Client: This site asks a binder to handle charged helix side chains, greasy patches and exposed strand backbone all at once. How does a small protein satisfy them together? The target is a SnoaL-like domain-containing protein from the Asgard group, and the binder has 89 residues.

Target sequence: MLTTNPKLIAEVKSFFEEFVAAYPKDDLDRYLNLFSQDENLVMFGTSHKWLGWEEYKTAPAEEKERLGEITLTYDWLKINTHESVAWIASEVKVQFKVGEEWRIIPARLTGVVKKFQDKWKIVQGHISVSG

Starting minibinder: GKEYKQPRDPPEEGDLKFLAFIYFLELNPDITIIGGQRSNVRQLSPVVYEVVGRVNAPSEISTFRFIVRAENGRMVILSEEVVRRPRPQ

Predicted complex (target, then binder):
């Protein structure tokens, strides 16, 4: 049985906005610090899967190197919370340049975040291309 | 052919899929909105791979086949085939 907690929802929404704002930029540490940096992290991208922090920690830099700055925006966001855990779903747009042209990839995003010592961290994430 | 930095040796499947997608976009600058994409990787030799895939756009469906050599820190496109078709109405 899920209980709505407006304070937790607001915290998770603020966390999601930080995730969007930090999505691979020049300050990669800002982005990397949003993740639970342990062996239990699971990330699915459109082409890769990463099991644990040791695999994932270099992925944002690799993506930024290939794509430059990536802009993430979202059309809608649904947040559910239970105690120190939240799960989210969103439809997003991923934008970057290849050559001279902007490319737009509509995508589906889901994730699980957990609160550790008053800080939210991503413990699982998945992004797939809409079809 | 076109060269890219090889992020690890040997390349992971995702490295080849990502490279193929980016190269497809470089070949097709007029395709700006990507509705979906998928690909499969087949290893042909210790350092040569085939990537076959499909890219969906609002008005077109494209397929590609790239042959890629990954060695010595570089991924090089050895051959390319791209077919672009209008979506069925």
């Amino acid at each position: 049985m899920l209980t709505t907690n407006p304070k937790l929802i607001a915290e998770v929404k603020s966390f999601f906005e930080e995730f969007v704002a930090a999505y691979p930029k020049d300050d990669l540490d800002r982005y990397l610090n949003l993740f639970s940096q342990d062996e239990n992290l699971v990330m699915f991208g459109t082409s890769h899967k990463w099991l644990g922090w040791e695999e994932y920690k270099t992925a944002p830099a690799e993506e930024k190197e290939r794509l430059g700055e990536i802009t993430l925006t979202y059309d809608w966001l649904k947040i559910n919370t239970h105690e120190s855990v939240a799960w989210i779903a969103s439809e997003v747009k991923v934008q970057f340049k290849v050559g001279e042209e902007w490319r737009i990839i509509p995508a589906r995003l889901t994730g699980v975040v957990k609160k550790f010592q008053d800080k939210w961290k991503i413990v699982q994430g998945h992004i797939s291309v809409s079809g | 052919g076109k060269e890219y930095k090889q992020p690890r040796d040997p390349p992971e499947e995702g490295d080849l899929k990502f490279l193929a997608f980016i190269y497809f976009l470089e070949l097709n600058p007029d395709i700006t909105i990507i509705g979906g994409q998928r690909s499969n990787v087949r290893q042909l030799s210790p350092v040569v791979y085939e990537v076959v895939g499909r890219v969906n756009a609002p008005s077109e469906i494209s397929t590609f086949r790239f042959i890629v050599r990954a060695e010595n820190g570089r991924m090089v496109i050895l051959s390319e085939e791209v077919v672009r078709r209008p979506r069925p109405q």

Consultant: The starting binder lays helix residues F18, I22 and L25 across the target's L67, F96 and V98. Its K5 and R8 form salt bridges with target E65 and E62, and a loop pairs with the backbone of target I104. All structures and outcomes here are computed, with no measurement behind them.

Client: Is the P7W, M75D mutant worth synthesizing if my goal is tighter binding?

Consultant: Yes, the prediction suggests so. Proline in this binder loop only grazes target E62 and R66, whereas tryptophan rests against both and hydrogen-bonds to E65. Binder position 75, on a strand, loses its faint contact with R66. The broad ring is a plausible source of the gain, but neither edit is isolated. Both carry forward into the best design so far.

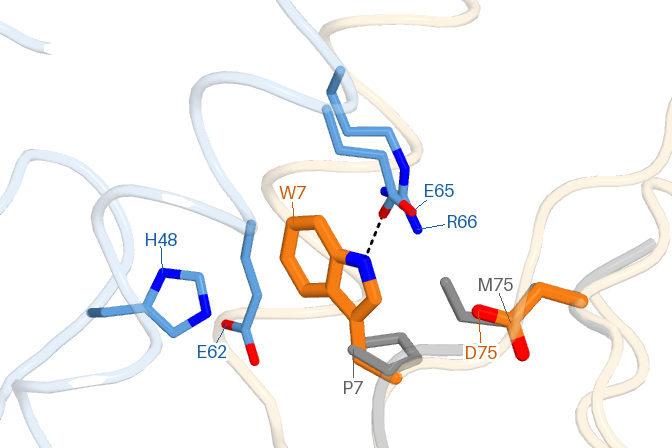
P7W and M75D near target H48, E62, E65 and R66, with old side chains gray, new ones orange and target residues blue. In every panel, a dashed line is a polar contact in that particular model; a bond that most other predictions lack is treated as absent in the text.

Client: How would you describe the impact of W7S on binding?

Consultant: Negative, by prediction. Serine hydrogen-bonds to target R66 but gives up the ring's packing and its bond to E65, and binder R8 loses its salt bridge. Serine is probably too small to cover this stretch of helix, so tryptophan stays.

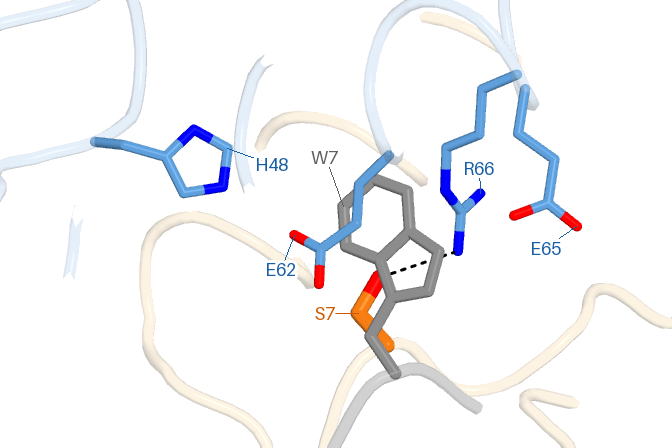
W7S beside target H48, E62, E65 and R66.

Client: Does the K5D, E26Q mutant lose affinity for the target?

Consultant: Yes, the predicted loss is large. Binder K5 pairs with target E65 and makes a backbone hydrogen bond with R66; aspartate does neither. Backbone bonds to target H48 and I104 also vanish, while Q26 lies against target V98 as glutamate does. Reversing a charge beside E65 is the likelier culprit, though the edits come together.

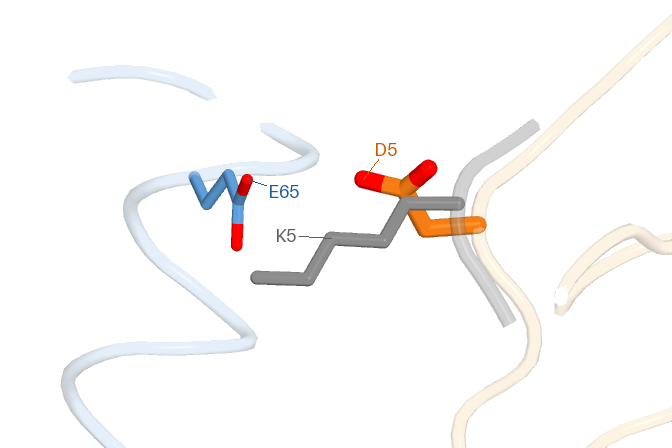
K5D beside target E65.

Client: Is I34F with R38S worth making for tighter binding?

Consultant: No, it is predicted to bind worse. Binder loop residue 34 keeps its backbone bond to target I104 and gains packing against I105. Position 38 has no steady contact here with either side chain. The contacts don't explain the decline.

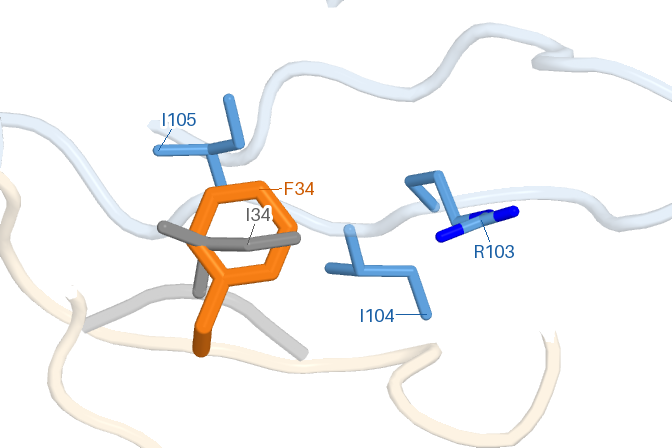
I34F beside target R103, I104 and I105.

Client: What impact does I33E have on binding?

Consultant: A positive one, as modelled. Isoleucine in this binder loop hardly reaches target I104, while glutamate settles against it, and binder I34 now meets I105. Glutamate's methylene groups can pack while its charged tip stays in water, which may help seat the loop. I33E joins the best design so far.

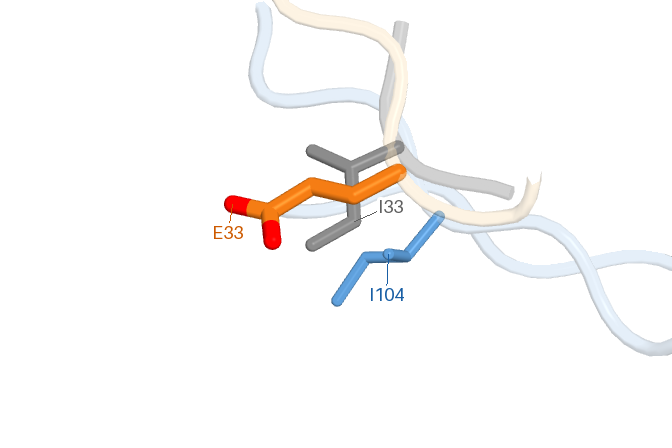
I33E beside target I104.

Client: Does the L25Y, G36A mutant lose affinity?

Consultant: Yes, a great deal in the prediction, and no reliable bound arrangement emerges. Binder L25 normally nestles among target F96, V98 and R103, and G36 skims target S130. Tyrosine could crowd that patch, or alanine could restrict a backbone that needs glycine, but I can't separate the two.

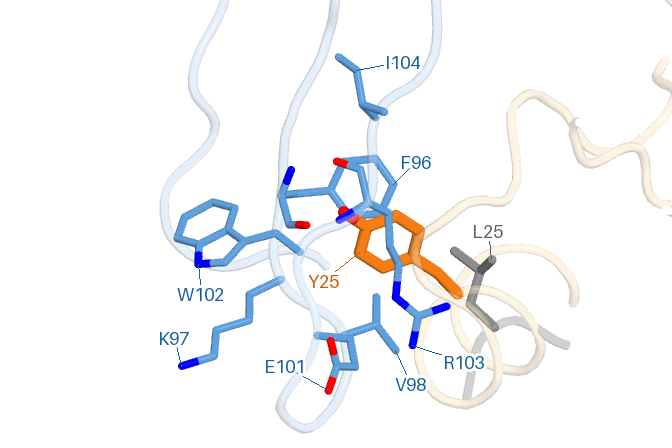
L25Y laid onto the earlier design's pose, near target F96, V98 and R103.

Client: Would W7E with Q37I be worth synthesizing?

Consultant: Probably not; predicted binding looks about unchanged. Binder E7 leans on target R66 and forms a salt bridge with it, but sits near the like charges of E62 and E65, so the effects may offset. Binder position 37 bonds to target S130 through its backbone, which isoleucine does too. Neither edit is kept.

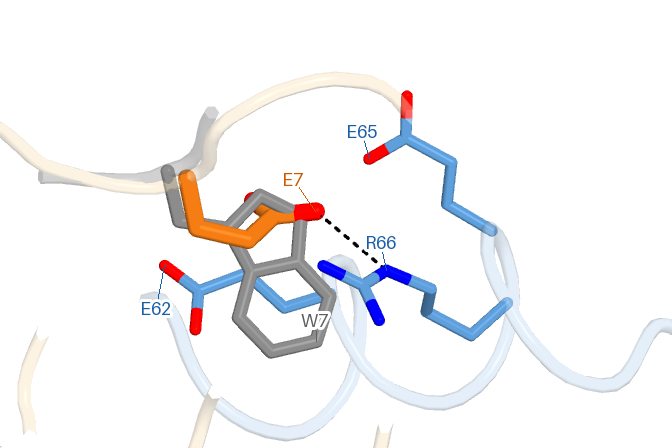
W7E beside target E62, E65 and R66.

Client: How would you describe the effect of P29Q with G36Q?

Consultant: Negative, going by the prediction. Binder P29 only brushes target E101 and R103, while glutamine touches G99 and hydrogen-bonds to R103 and the backbone of E100 and E101. Binder Q36 reaches target G131, but binder Q37, R38 and N56 lose their hold on S130 and G131. Those losses may outweigh the new bonds.

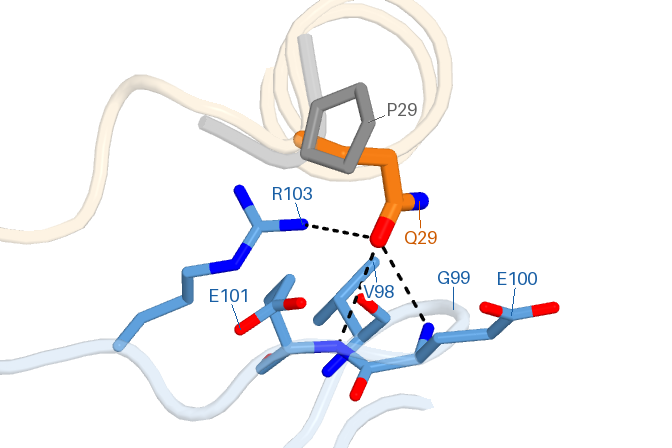
P29Q beside target V98, G99, E100, E101 and R103.

Client: Does E26F with E33F cost affinity?

Consultant: Yes, the computed loss is severe, and the mutant cannot be placed on the target with confidence. The binder's glutamates lie against target V98 and I104, respectively. Greasy neighbours need not mean there is room for a rigid ring, though which edit does the damage is unclear.

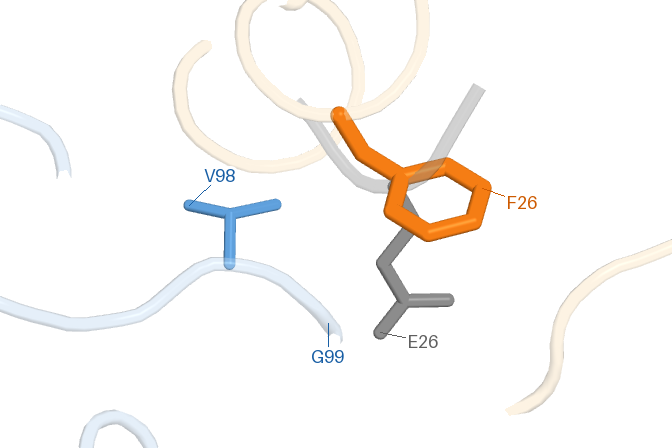
E26F beside target V98 and G99.

Client: Should I synthesize N28L with P29I for tighter binding?

Consultant: No, it is expected to bind far worse, with no dependable docking. In the best design so far, binder N28 makes a backbone hydrogen bond with target R103, and P29 sits at the interface's edge. Asparagine and proline often shape turns, so replacing both may distort the loop.

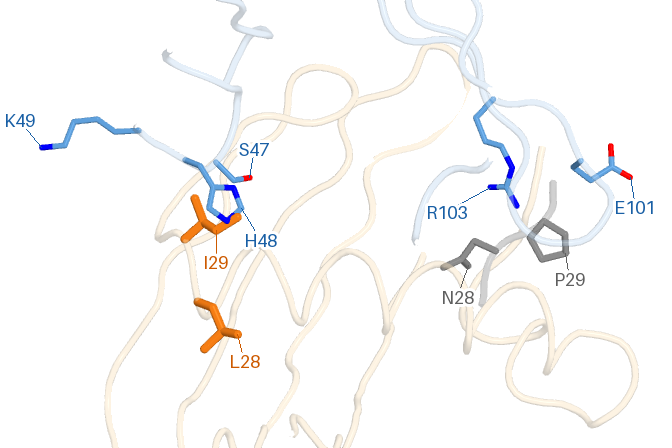
N28L and P29I laid onto the earlier design's pose, with target S47, H48, K49, E101 and R103.

Client: What is the impact of W7F with E12D?

Consultant: Positive, according to the prediction. Phenylalanine gives up the hydrogen bond to target E65 but lies across E62, E65 and R66, whose carbon stems offer a ring some nonpolar surface. Binder position 12 remains marginal to target H48. Binder K17 and L19 gain contact with target S47 and R66, respectively, while F21 leaves target I105. The ring may fit better, but the credit belongs to the pair, and both enter the best design so far.

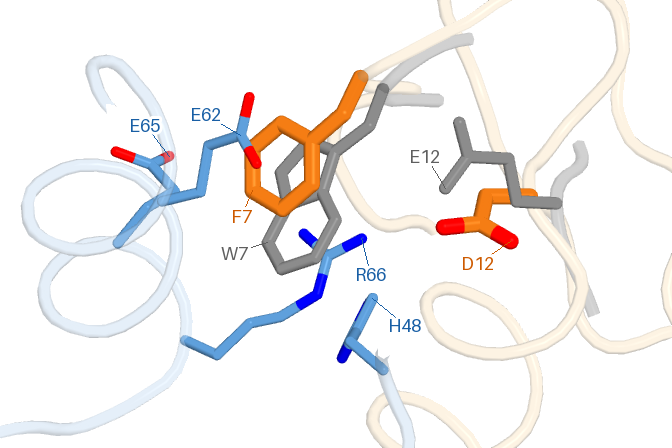
W7F and E12D near target H48, E62, E65 and R66.

Client: Does the L25M mutant lose affinity?

Consultant: Yes, predicted affinity falls. Methionine keeps leucine's contacts with target F96, V98 and R103, but the surroundings shift. Binder F21 moves from target F96 to I105, and binder K17 and L19 lose their contacts as I22 and E33 gain some. Compact, branched leucine may seat the helix better.

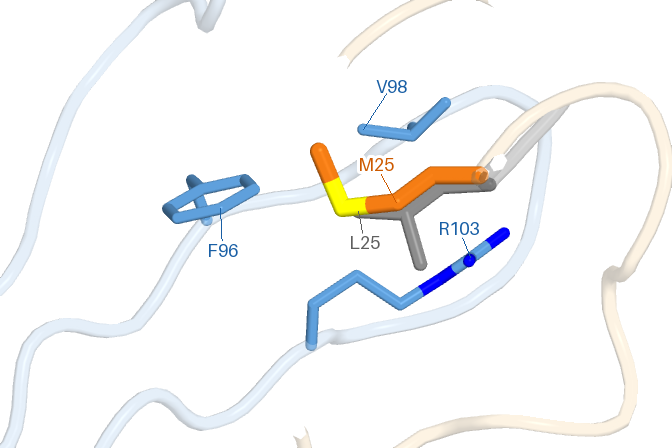
L25M among target F96, V98 and R103.

Client: Is the D15E, F18Y mutant worth making?

Consultant: No, weaker binding is predicted. On the binder's helix, D15 hydrogen-bonds to target H48, and F18 fits against target E63, R66 and L67. Both replacements make only glancing contact. An extra methylene or hydroxyl may be too much for this close fit, though either could be responsible.

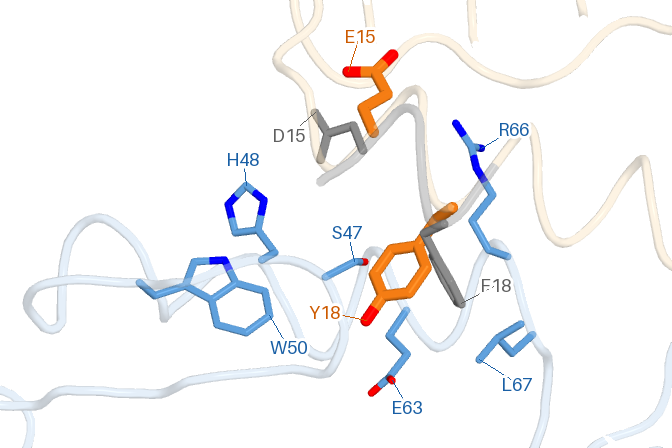
D15E and F18Y near target H48, E63, R66 and L67.

Client: How do R38A and R54A together affect binding?

Consultant: Negatively, as computed. Binder R38 now rests on target G131 and R54 just reaches it; neither alanine holds a contact. Binder G35 gains a backbone bond to G131, but Q37 loses its own to S130. The long side chains may help position these strands at the end of the target's chain.

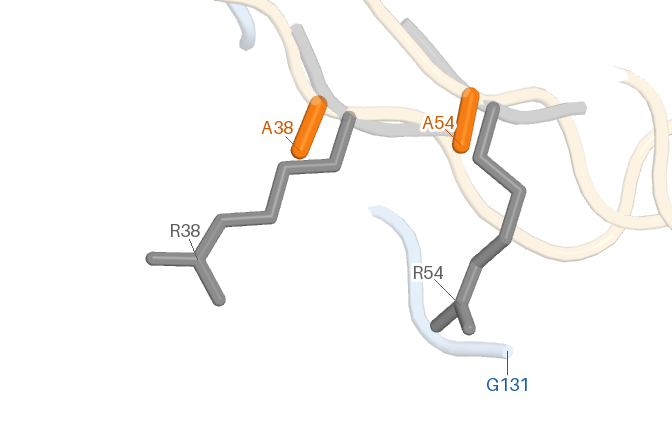
R38A and R54A near target G131.

Client: Does F21K lose affinity?

Consultant: Yes, a loss is predicted. This binder helix position trades ring packing against target F96 for a hydrogen bond to T46. Binder D15 gains a salt bridge with target R66, but K5 loses its backbone bond there and R8 approaches that like charge. The new polar contacts apparently don't repay the lost nonpolar one.

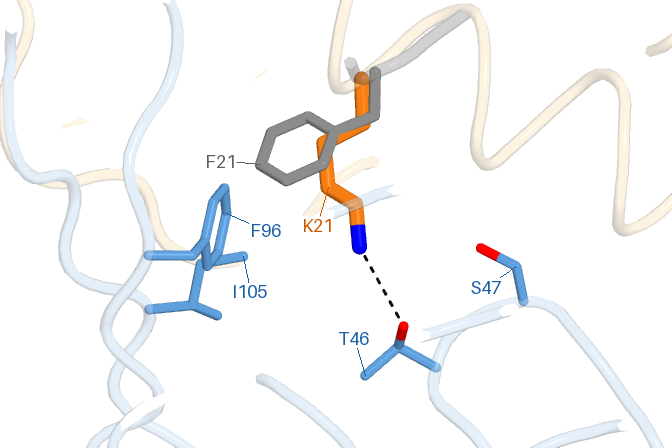
F21K beside target T46, S47, F96 and I105.

Client: Is F7H with D12Y worth synthesizing?

Consultant: No, it is expected to bind worse. Histidine still covers target E62, E65 and R66 and adds a hydrogen bond to E65, while tyrosine only skirts target H48 and E55. Binder L19, F21 and I22 lose packing against target R66, F96 and V98, respectively, although F21 picks up I105. That loosening may explain the result, but it can't be pinned on either edit.

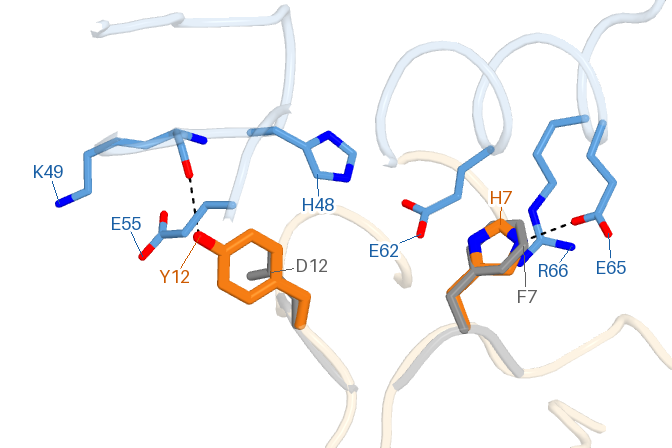
F7H and D12Y near target H48, E55, E62, E65 and R66.

Client: How would you describe the impact of K5Q with L25H?

Consultant: Strongly negative in the prediction, which yields no trustworthy complex. Glutamine removes the charge of binder K5, which bonds to target R66 through backbone, and histidine puts a polar ring where leucine meets target F96 and V98. Either could contribute.

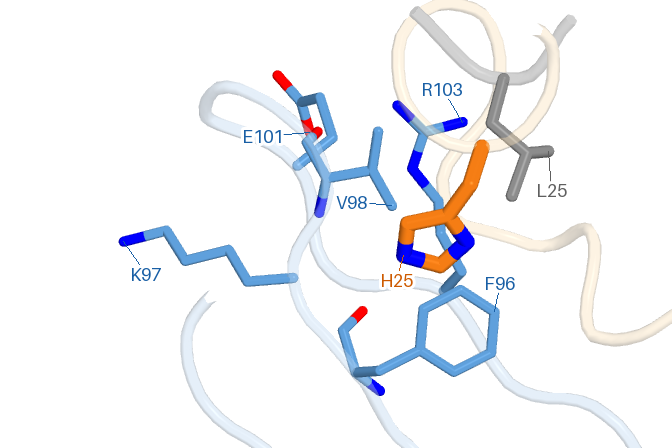
L25H laid onto the earlier design's pose, near target F96, V98 and R103.

Client: Which design comes out best overall?

Consultant: The one carrying P7F, E12D, I33E and M75D. It is predicted to bind far better than the start, with a confidently modelled interface in which binder D75 forms a salt bridge with target R66.

Final sequence: GKEYKQFRDPPDEGDLKFLAFIYFLELNPDITEIGGQRSNVRQLSPVVYEVVGRVNAPSEISTFRFIVRAENGRDVILSEEVVRRPRPQ

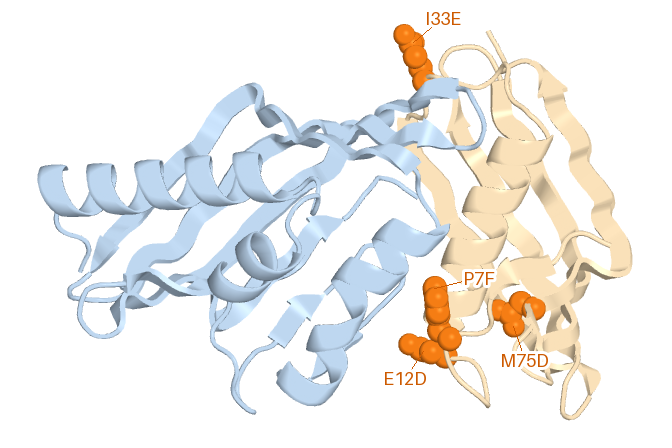
The whole final complex, with the target pale blue, the binder pale orange and side chains that differ from the start as orange spheres.

Client: So what does this target want from a binder?

Consultant: The predictions favor a closely fitted nonpolar helix face, with binder F18, F21, I22 and L25 covering target L67, F96 and V98. Leucine beats even methionine at 25, and phenylalanine beats lysine at 21. At binder position 7 they favor a side chain long enough to lie along target R66, with phenylalanine in the best combination, and at 33 they prefer glutamate to isoleucine.

Around that core, they favor keeping binder K5, R8 and D75 facing the target's charged helix, and D15 bonded to target H48. They also favor backbone pairing from binder T32 and I34 to target I104, and from Q37 to target S130, with binder R38 alongside.

Paired edits argue, less specifically, against an acid at binder position 5, polar rings at 25, phenylalanines at 26 and 33, and replacing N28, P29 or G36. An added hydrogen bond is a poor guide on its own, since several mutants gain one while predicted binding falls.